Target, the hydrogenase assembly chaperone HybE from Bradyrhizobium: MTSFENFGVREDLADGARMECGICWMVYDPAEGDETARIAAGTAFAALPEDWRCPNCDAPKSKFMSIEHGAREQPPCRSVHADPSAWGEMLAAAYRDISDRTMRELPIFNDALSVEAIGFRAHEGGIVGVMVTPWFMNLVVAATNAASQSFPGPGSNLRLRFPSGDFEFTVGEVAAVGAIASCSLLSSMFGFKDMASARATAEAALAALMSPANHLVSYPDAPHIGSIDRRHFLRGVLAKWRA

Starting binder, a 70-residue minibinder: SEKSLIKLFQIAILIMFFSSNNQLAFKAWQLLIAGKFEELKKVGEELLEKEEDPEVKELIKEFLKEIENQ

Predicted starting complex, target first:
């Protein structure tokens, strides 16, 4: 039990305290200042002009959060970036609750599958992984606790960059978990005989996502494999629903 | 009611499977999960306008009716 290890956060913010952008995770370090905004080395974050913006992503000053020394090991936000697997399991528990209450009776529910978080890992100051369910498969992104407030509202589009290219995500919000960004990989799970095959597909999607540009000579924006797979299953599900 | 909400979730998933506009259907799902019913109604109306399949249109009409029960 280490959730109270934010000791540095409860103290007055020191003039030398480093601050992290809640959107892009760039660190403002007072020891370095900000040359692009003509901010001298030694300038405390509190002394920055109110109109100062993140030099990396142009976020407003109000989106920055304290990174106290020592506090980073066990911050109040540890549930998001401290343990990506635990965060993925928390989201999976929320989807299991939905599964148990609402989805099990649908003709499109694949009884051979269960809800499982696959490959949740740290990426660019946030968490990325795949959520497998009996009714869909989604690529999911969460940011640090503060960054969940920096996502646009639910239903908004959010374009995120990965080694394989850019992907368009849709912002959502899940009770007990908070804001997430999701990209639909599959909207039908009937093609899977068991969890092992669903897991293998999820892992392949993550591997493809993280494959650098030289693995793919060209990245047209059009070929997101998940979008293509969705169309193949739509007609089969419709036929079963009507029966 | 809980029965109405369960039906709404079920229809949203069926719309994702059936609708020709997959991205808009996915947006509806995310809004539903977030409990954003006013925005959800607008997206449902857009889905109905864009859908050409009569069977899917009937699903979307049922969706809109269930949204009004929220």
């Amino acid at each position: 039990m280490t959730s109270f290890e934010n000791f540095g956060v409860r103290e007055d913010l020191a003039d030398g305290a480093r601050m992290e952008c809640g959107i892009c995770w760039m660190v403002y370090d007072p020891a370095e200042g900000d040359e692009t905004a003509r901010i001298a080395a030694g300038t405390a974050f509190a002394a920055l002009p109110e109109d100062w913006r993140c030099p990396n992503c142009d976020a407003p000053k109000s989106k920055f959060m304290s990174i106290e020394h020592g506090a980073r090991e066990q911050p109040p936000c540890r549930s998001v970036h401290a343990d990506p697997s635990a965060w993925g399991e928390m989201l999976a528990a929320a989807y299991r609750d939905i599964s148990d209450r609402t989805m099990r009776e649908l003709p499109i529910f694949n009884d051979a599958l269960s809800v499982e978080a696959i490959g949740f890992r740290a990426h660019e100051g946030g968490i990325v992984g795949v959520m497998v369910t009996p009714w869909f498969m989604n690529l999911v992104v969460a940011a640090t606790n503060a960054a969940s407030q920096s996502f646009p509202g639910p239903g908004s589009n959010l374009r995120l960059r990965f080694p394989s290219g850019d992907f368009e995500f849709t912002v959502g919000e899940v009770a007990a978990v908070g804001a997430i960004a999701s990209c639909s990989l599959l909207s039908s799970m009937f093609g899977f005989k068991d969890m092992a095959s669903a897991r293998a597909t999820a892992e392949a999607a993550l591997a493809a996502l993280m494959s650098p540009a030289n693995h793919l000579v060209s990245y047209p924006d059009a070929p997101h494999i998940g979008s293509i797979d969705r169309r193949h299953f739509l007609r089969g599900v419709l036929a079963k629903w009507r029966a | 009611s809980e029965k109405s909400l369960i039906k709404l979730f079920q229809i949203a998933i069926l719309i994702m499977f059936f609708s020709s506009n997959n991205q808009l259907a996915f947006k509806a799902w995310q809004l539903l999960i977030a409990g954003k019913f006013e925005e959800l109604k607008k997206v449902g109306e857009e889905l109905l306008e864009k859908e050409e399949d009569p069977e899917v249109k009937e699903l979307i009409k049922e969706f809109l009716k269930e949204i009004e029960n929220q």

The site spans a helix carrying Tyr95 and Met103, strands carrying Phe136, Thr170 and Ser182, and a helical stretch from Arg230 to Arg242. Residues numbered 95 and above are the target's, and lower numbers are the binder's. All structures and binding effects here are computed, and none is measured. Each mutant is compared with the incumbent, the best design so far.

Does the mutant with histidine in place of Gln30 gain or lose affinity?

Prediction: It gains a great deal and becomes the incumbent. On the binder's second helix, glutamine rests against Thr170 and Gly172. Histidine keeps both, reaches Val171 and hydrogen-bonds to Ser182. A flat, polar ring seems well suited to these small strand residues.

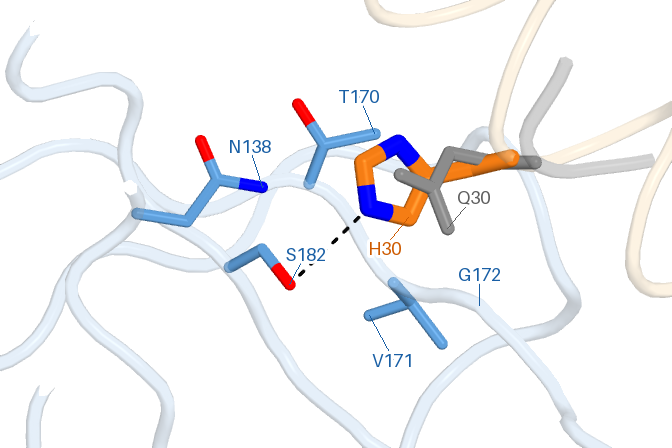
Histidine in place of Gln30 near Thr170, Gly172 and Ser182, with the old side chain gray, the new one orange and target residues blue. Throughout, dashed lines are the polar contacts of just the one model drawn; the text counts only contacts that most of the models share.

What is the net effect of methionine in place of Phe9 and valine in place of Trp29?

Prediction: A large loss in binding. In the incumbent, Phe9 on the first helix touches Ile98, while Trp29 on the second lies against Tyr95, Ile98, Trp135 and Phe136. The mutant cannot be placed reliably on the target. Removing both rings plausibly empties a hydrophobic patch, though their shares cannot be separated.

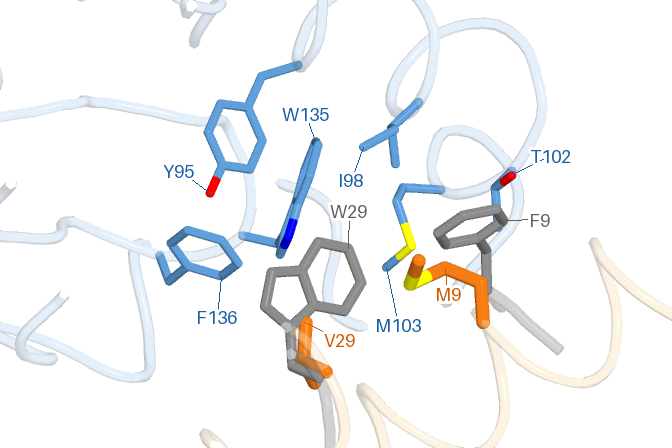
Methionine in place of Phe9 and valine in place of Trp29, with Tyr95, Ile98, Trp135 and Phe136.

Would alanine in place of Ile13 improve on the incumbent?

Prediction: Yes, an improvement, and it carries forward. This first-helix position trades Leu106 and Trp135 for Met103, and Trp29 also gains contact with Met103. A smaller side chain may let the helices settle more comfortably.

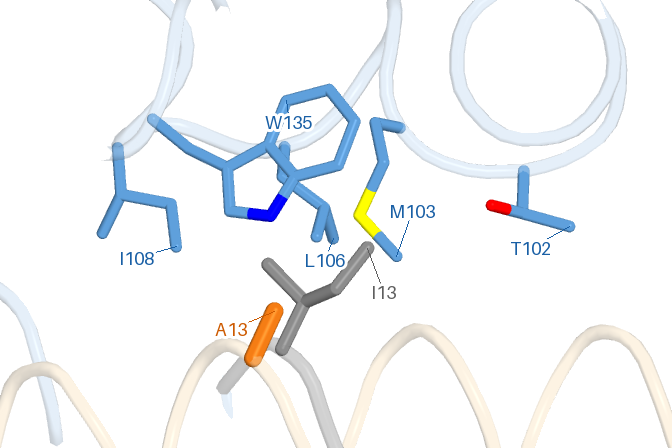
Alanine in place of Ile13, with Met103, Leu106 and Trp135.

What happens to binding with asparagine in place of Phe26?

Prediction: It likely goes down. From the second helix, phenylalanine covers Asn138, Thr170, Ser182, Cys183 and Ser184, whereas asparagine only grazes Thr170 and Ser184. Although this surface is largely polar, it appears to prefer a broad ring.

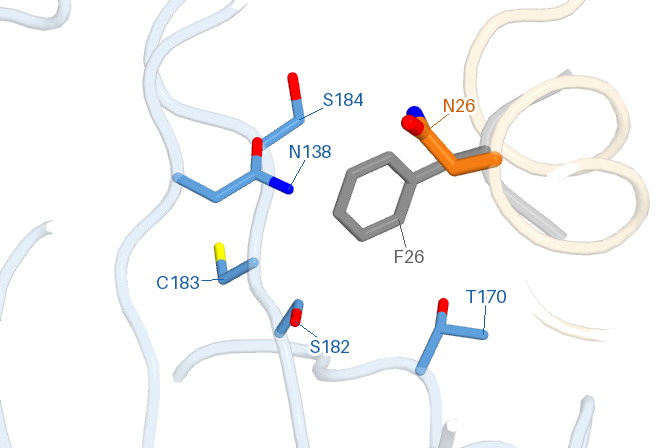
Asparagine in place of Phe26, with Asn138, Thr170 and Ser184.

Is the mutant with phenylalanine in place of Leu59 worse at binding?

Prediction: No, they are comparable, and the incumbent stays. Leucine on the fourth helix touches Trp241, while phenylalanine finds no lasting partner. That contact may contribute little.

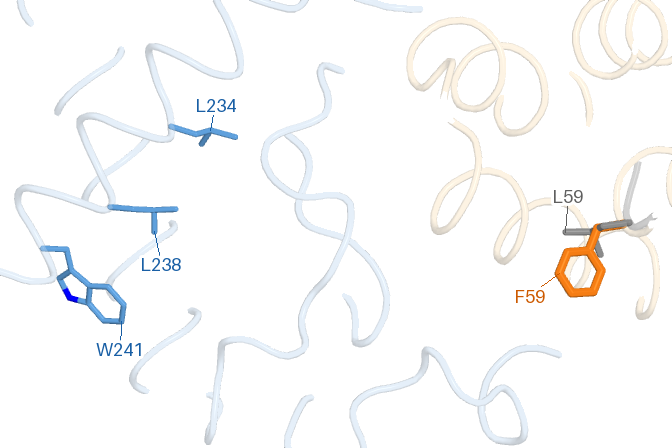
Phenylalanine in place of Leu59, with Leu238 and Trp241.

Is glutamate in place of both Phe18 and Ile33 a gain, a loss or neutral for binding?

Prediction: Loss. On the first helix, position 18 keeps Leu234 but gives up Arg230 and Phe233. On the second, position 33 gains a hydrogen bond to Tyr95 but leaves Val174. Charge beside these hydrophobic residues may be costly at either position.

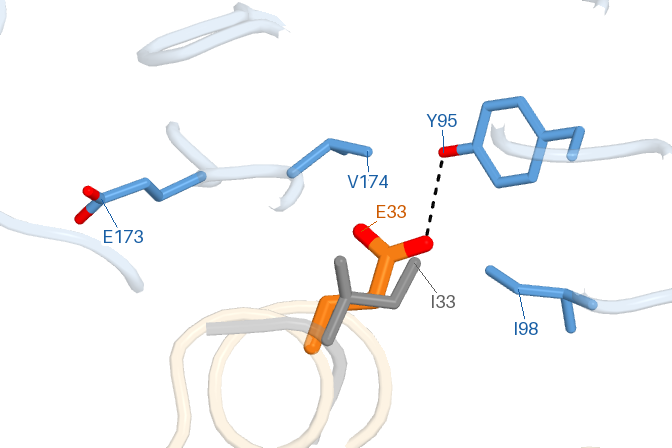
Glutamate in place of Ile33, with Tyr95 and Val174.

Does methionine in place of Gln10 raise or lower affinity?

Prediction: It lowers it sharply. Glutamine, on the first helix, hydrogen-bonds to Glu105 and the backbone of Thr102. Methionine still lies against Thr102 and Leu106 but makes neither bond, suggesting that the amide matters more than the bulk.

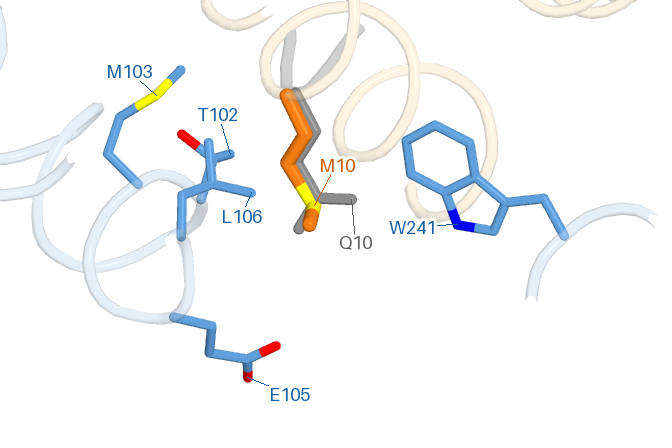
Methionine in place of Gln10, with Thr102, Glu105 and Leu106.

What is the net effect of phenylalanine in place of Trp29?

Prediction: A large loss in binding. The smaller ring keeps Met103 and Phe136 but loses Trp135 and Tyr95, including the hydrogen bond to Tyr95. Tryptophan's breadth and its ring NH probably both count.

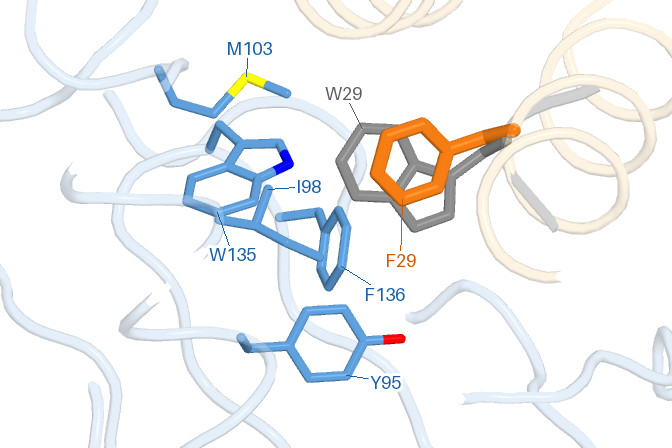
Phenylalanine in place of Trp29, with Tyr95, Met103, Trp135 and Phe136.

Would glutamine in place of Ser20 and isoleucine in place of Val56 improve on the incumbent?

Prediction: Yes, an improvement, and both carry forward. Loop residue 20 goes from no stable contact to brushing Arg230, while position 56 on the fourth helix touches Leu234 as before. Elsewhere, Gln10 swaps its hydrogen bond to Glu105 for one to Trp241. These modest shifts do not clearly explain the gain or single out either mutation.

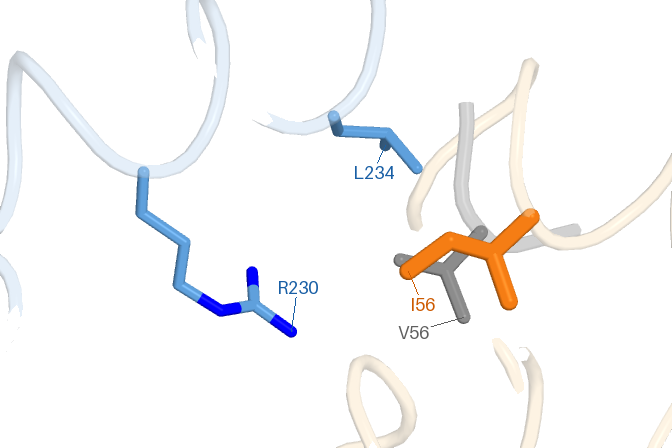
Isoleucine in place of Val56, with Arg230 and Leu234.

What happens to binding with serine in place of Ala13 and asparagine in place of Phe18?

Prediction: It likely goes down. Serine keeps the Met103 contact. Phe18 sits against Phe233, Leu234 and Val237, with a backbone hydrogen bond to Arg230, but asparagine only skims Arg230 and Leu234. Lost hydrophobic packing is a plausible cause, though serine may share the responsibility.

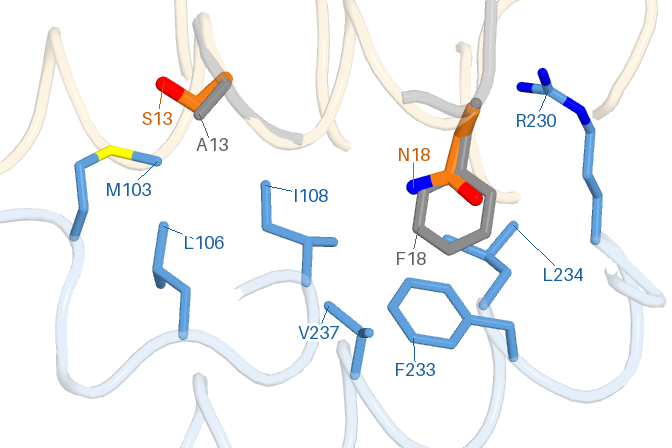
Serine in place of Ala13 and asparagine in place of Phe18, with Met103, Phe233, Leu234 and Val237.

Is the mutant with tyrosine in place of Phe18 and phenylalanine in place of Trp29 worse at binding?

Prediction: Yes, much worse. Tyrosine touches Arg230, Arg231 and Leu234, leaving Phe233 and Val237, while position 29 retains only Phe136. Phenylalanine at 29 was already very costly alone, so tyrosine's own effect is unclear.

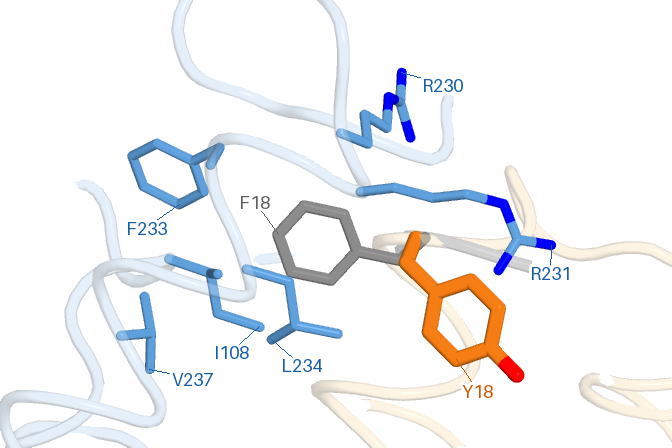
Tyrosine in place of Phe18, with Arg231, Phe233, Leu234 and Val237.

Is glutamine in place of Glu55 a gain, a loss or neutral for binding?

Prediction: Neutral, so the incumbent stays. This fourth-helix residue loses its salt bridge with Arg235 but still rests against it. The charge seems dispensable, perhaps because water competes for such pairings.

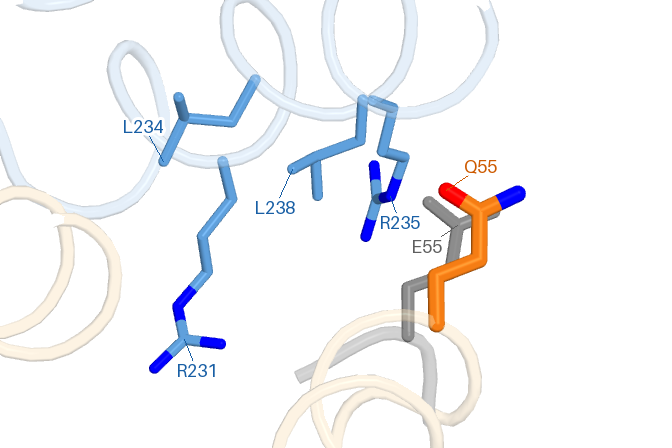
Glutamine in place of Glu55, with Arg235.

Does the mutant with tyrosine in place of Trp29 gain or lose affinity?

Prediction: It loses a great deal. Tyrosine makes only glancing contact with Tyr95, Ile98, Trp135 and Phe136, and both Met103 and the hydrogen bond to Tyr95 are lost. A hydroxyl on a single ring apparently cannot stand in for tryptophan's fused rings.

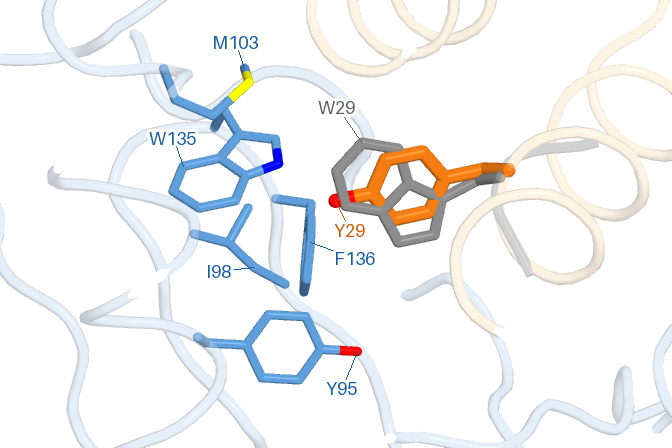
Tyrosine in place of Trp29, with Tyr95, Ile98, Trp135 and Phe136.

What is the net effect of glutamine in place of His30 and methionine in place of Ala34?

Prediction: A large loss in binding. Glutamine retains only Thr170 and lacks the Ser182 hydrogen bond. One helical turn along, methionine adds Gly172 to alanine's contacts with Pro154 and Glu173. Undoing the earlier histidine gain could account for the drop, but methionine is not tested alone.

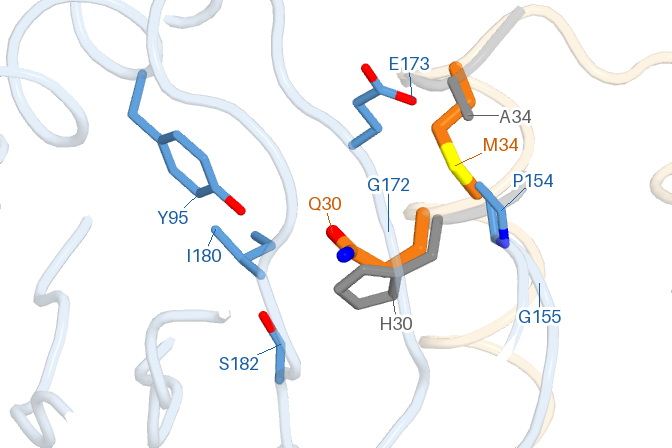
Glutamine in place of His30 and methionine in place of Ala34, with Pro154, Gly172, Glu173 and Ser182.

Would phenylalanine in place of Leu14 and leucine in place of Ile33 improve on the incumbent?

Prediction: No, it is a lateral move, and neither is kept. On the first helix, phenylalanine adds Val237 to leucine's contacts with Leu106, Ile108 and Trp241. Position 33 loosens against Tyr95, Ile98 and Val174. Both hydrophobic swaps may be tolerated, or their effects may cancel.

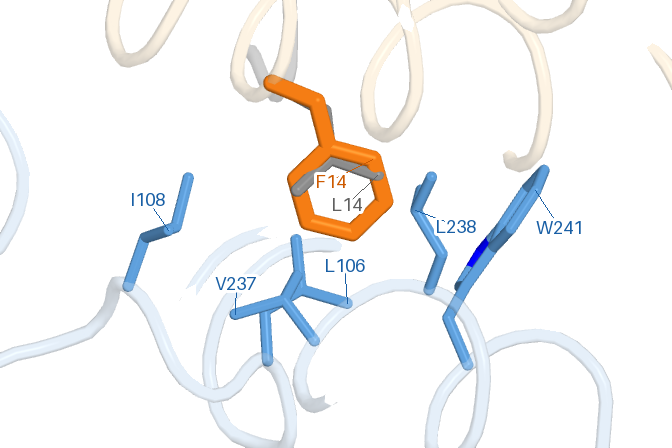
Phenylalanine in place of Leu14, with Leu106, Ile108, Val237 and Trp241.

What happens to binding with valine in place of Gln10?

Prediction: It likely falls steeply, and no dependable bound arrangement emerges. In the incumbent, glutamine links the Thr102 backbone and Trp241 through hydrogen bonds. Valine, like methionine, cannot supply these, which again points to the amide.

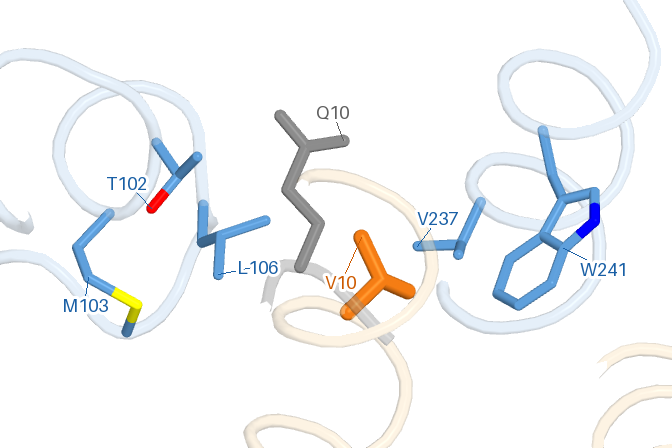
Valine in place of Gln10, with Thr102, Leu106 and Trp241.

Is the mutant with isoleucine in place of Phe26 and leucine in place of Glu55 worse at binding?

Prediction: Yes, much worse. Isoleucine keeps Thr170 and Ser184 but loses Asn138, Ser182 and Cys183. Leucine gives up the salt bridge while touching Arg231, Leu234, Arg235 and Leu238. Earlier single mutants make the missing ring the likelier cause, although leucine may contribute.

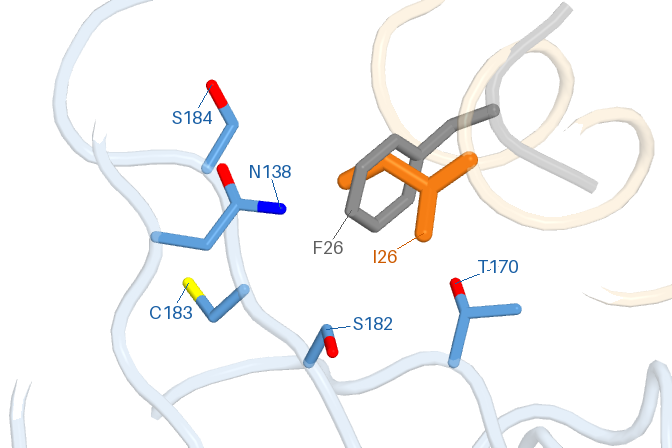
Isoleucine in place of Phe26, with Asn138, Thr170, Ser182 and Ser184.

The best design overall carries alanine in place of Ile13, glutamine in place of Ser20, histidine in place of Gln30 and isoleucine in place of Val56. It is predicted to bind far better than the starting design, with a confidently modelled interface.

Final binder: SEKSLIKLFQIAALIMFFSQNNQLAFKAWHLLIAGKFEELKKVGEELLEKEEDPEIKELIKEFLKEIENQ

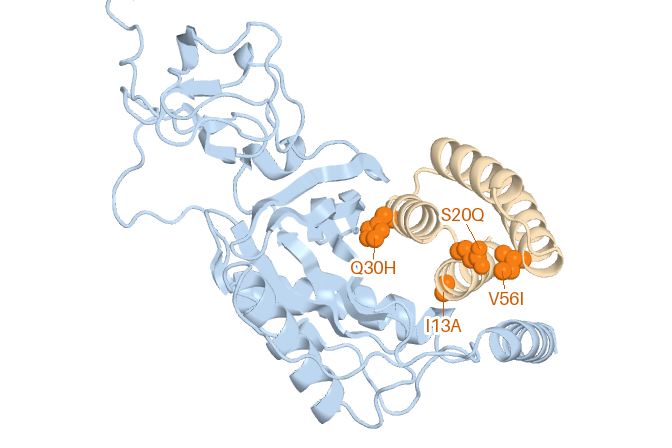
The final complex, with the target pale blue, the binder pale orange and the side chains that differ from the start as orange spheres.

Against this target, the predictions favor tryptophan at binder position 29, spanning the patch from Tyr95 to Phe136, and glutamine at 10, hydrogen-bonding to the Thr102 backbone. On the strands they favor phenylalanine at 26 and histidine at 30, the latter bonded to Ser182. Position 13 does better with alanine than isoleucine. Paired mutations give more tentative support to phenylalanine at 18, a hydrophobic residue at 33, and Gln20 together with Ile56. Positions 55 and 59 each tolerate a conservative change.

The predictions argue against smaller rings at 29, nonpolar replacements at 10, removing the ring at 26 and, less certainly, polar or charged side chains at 18.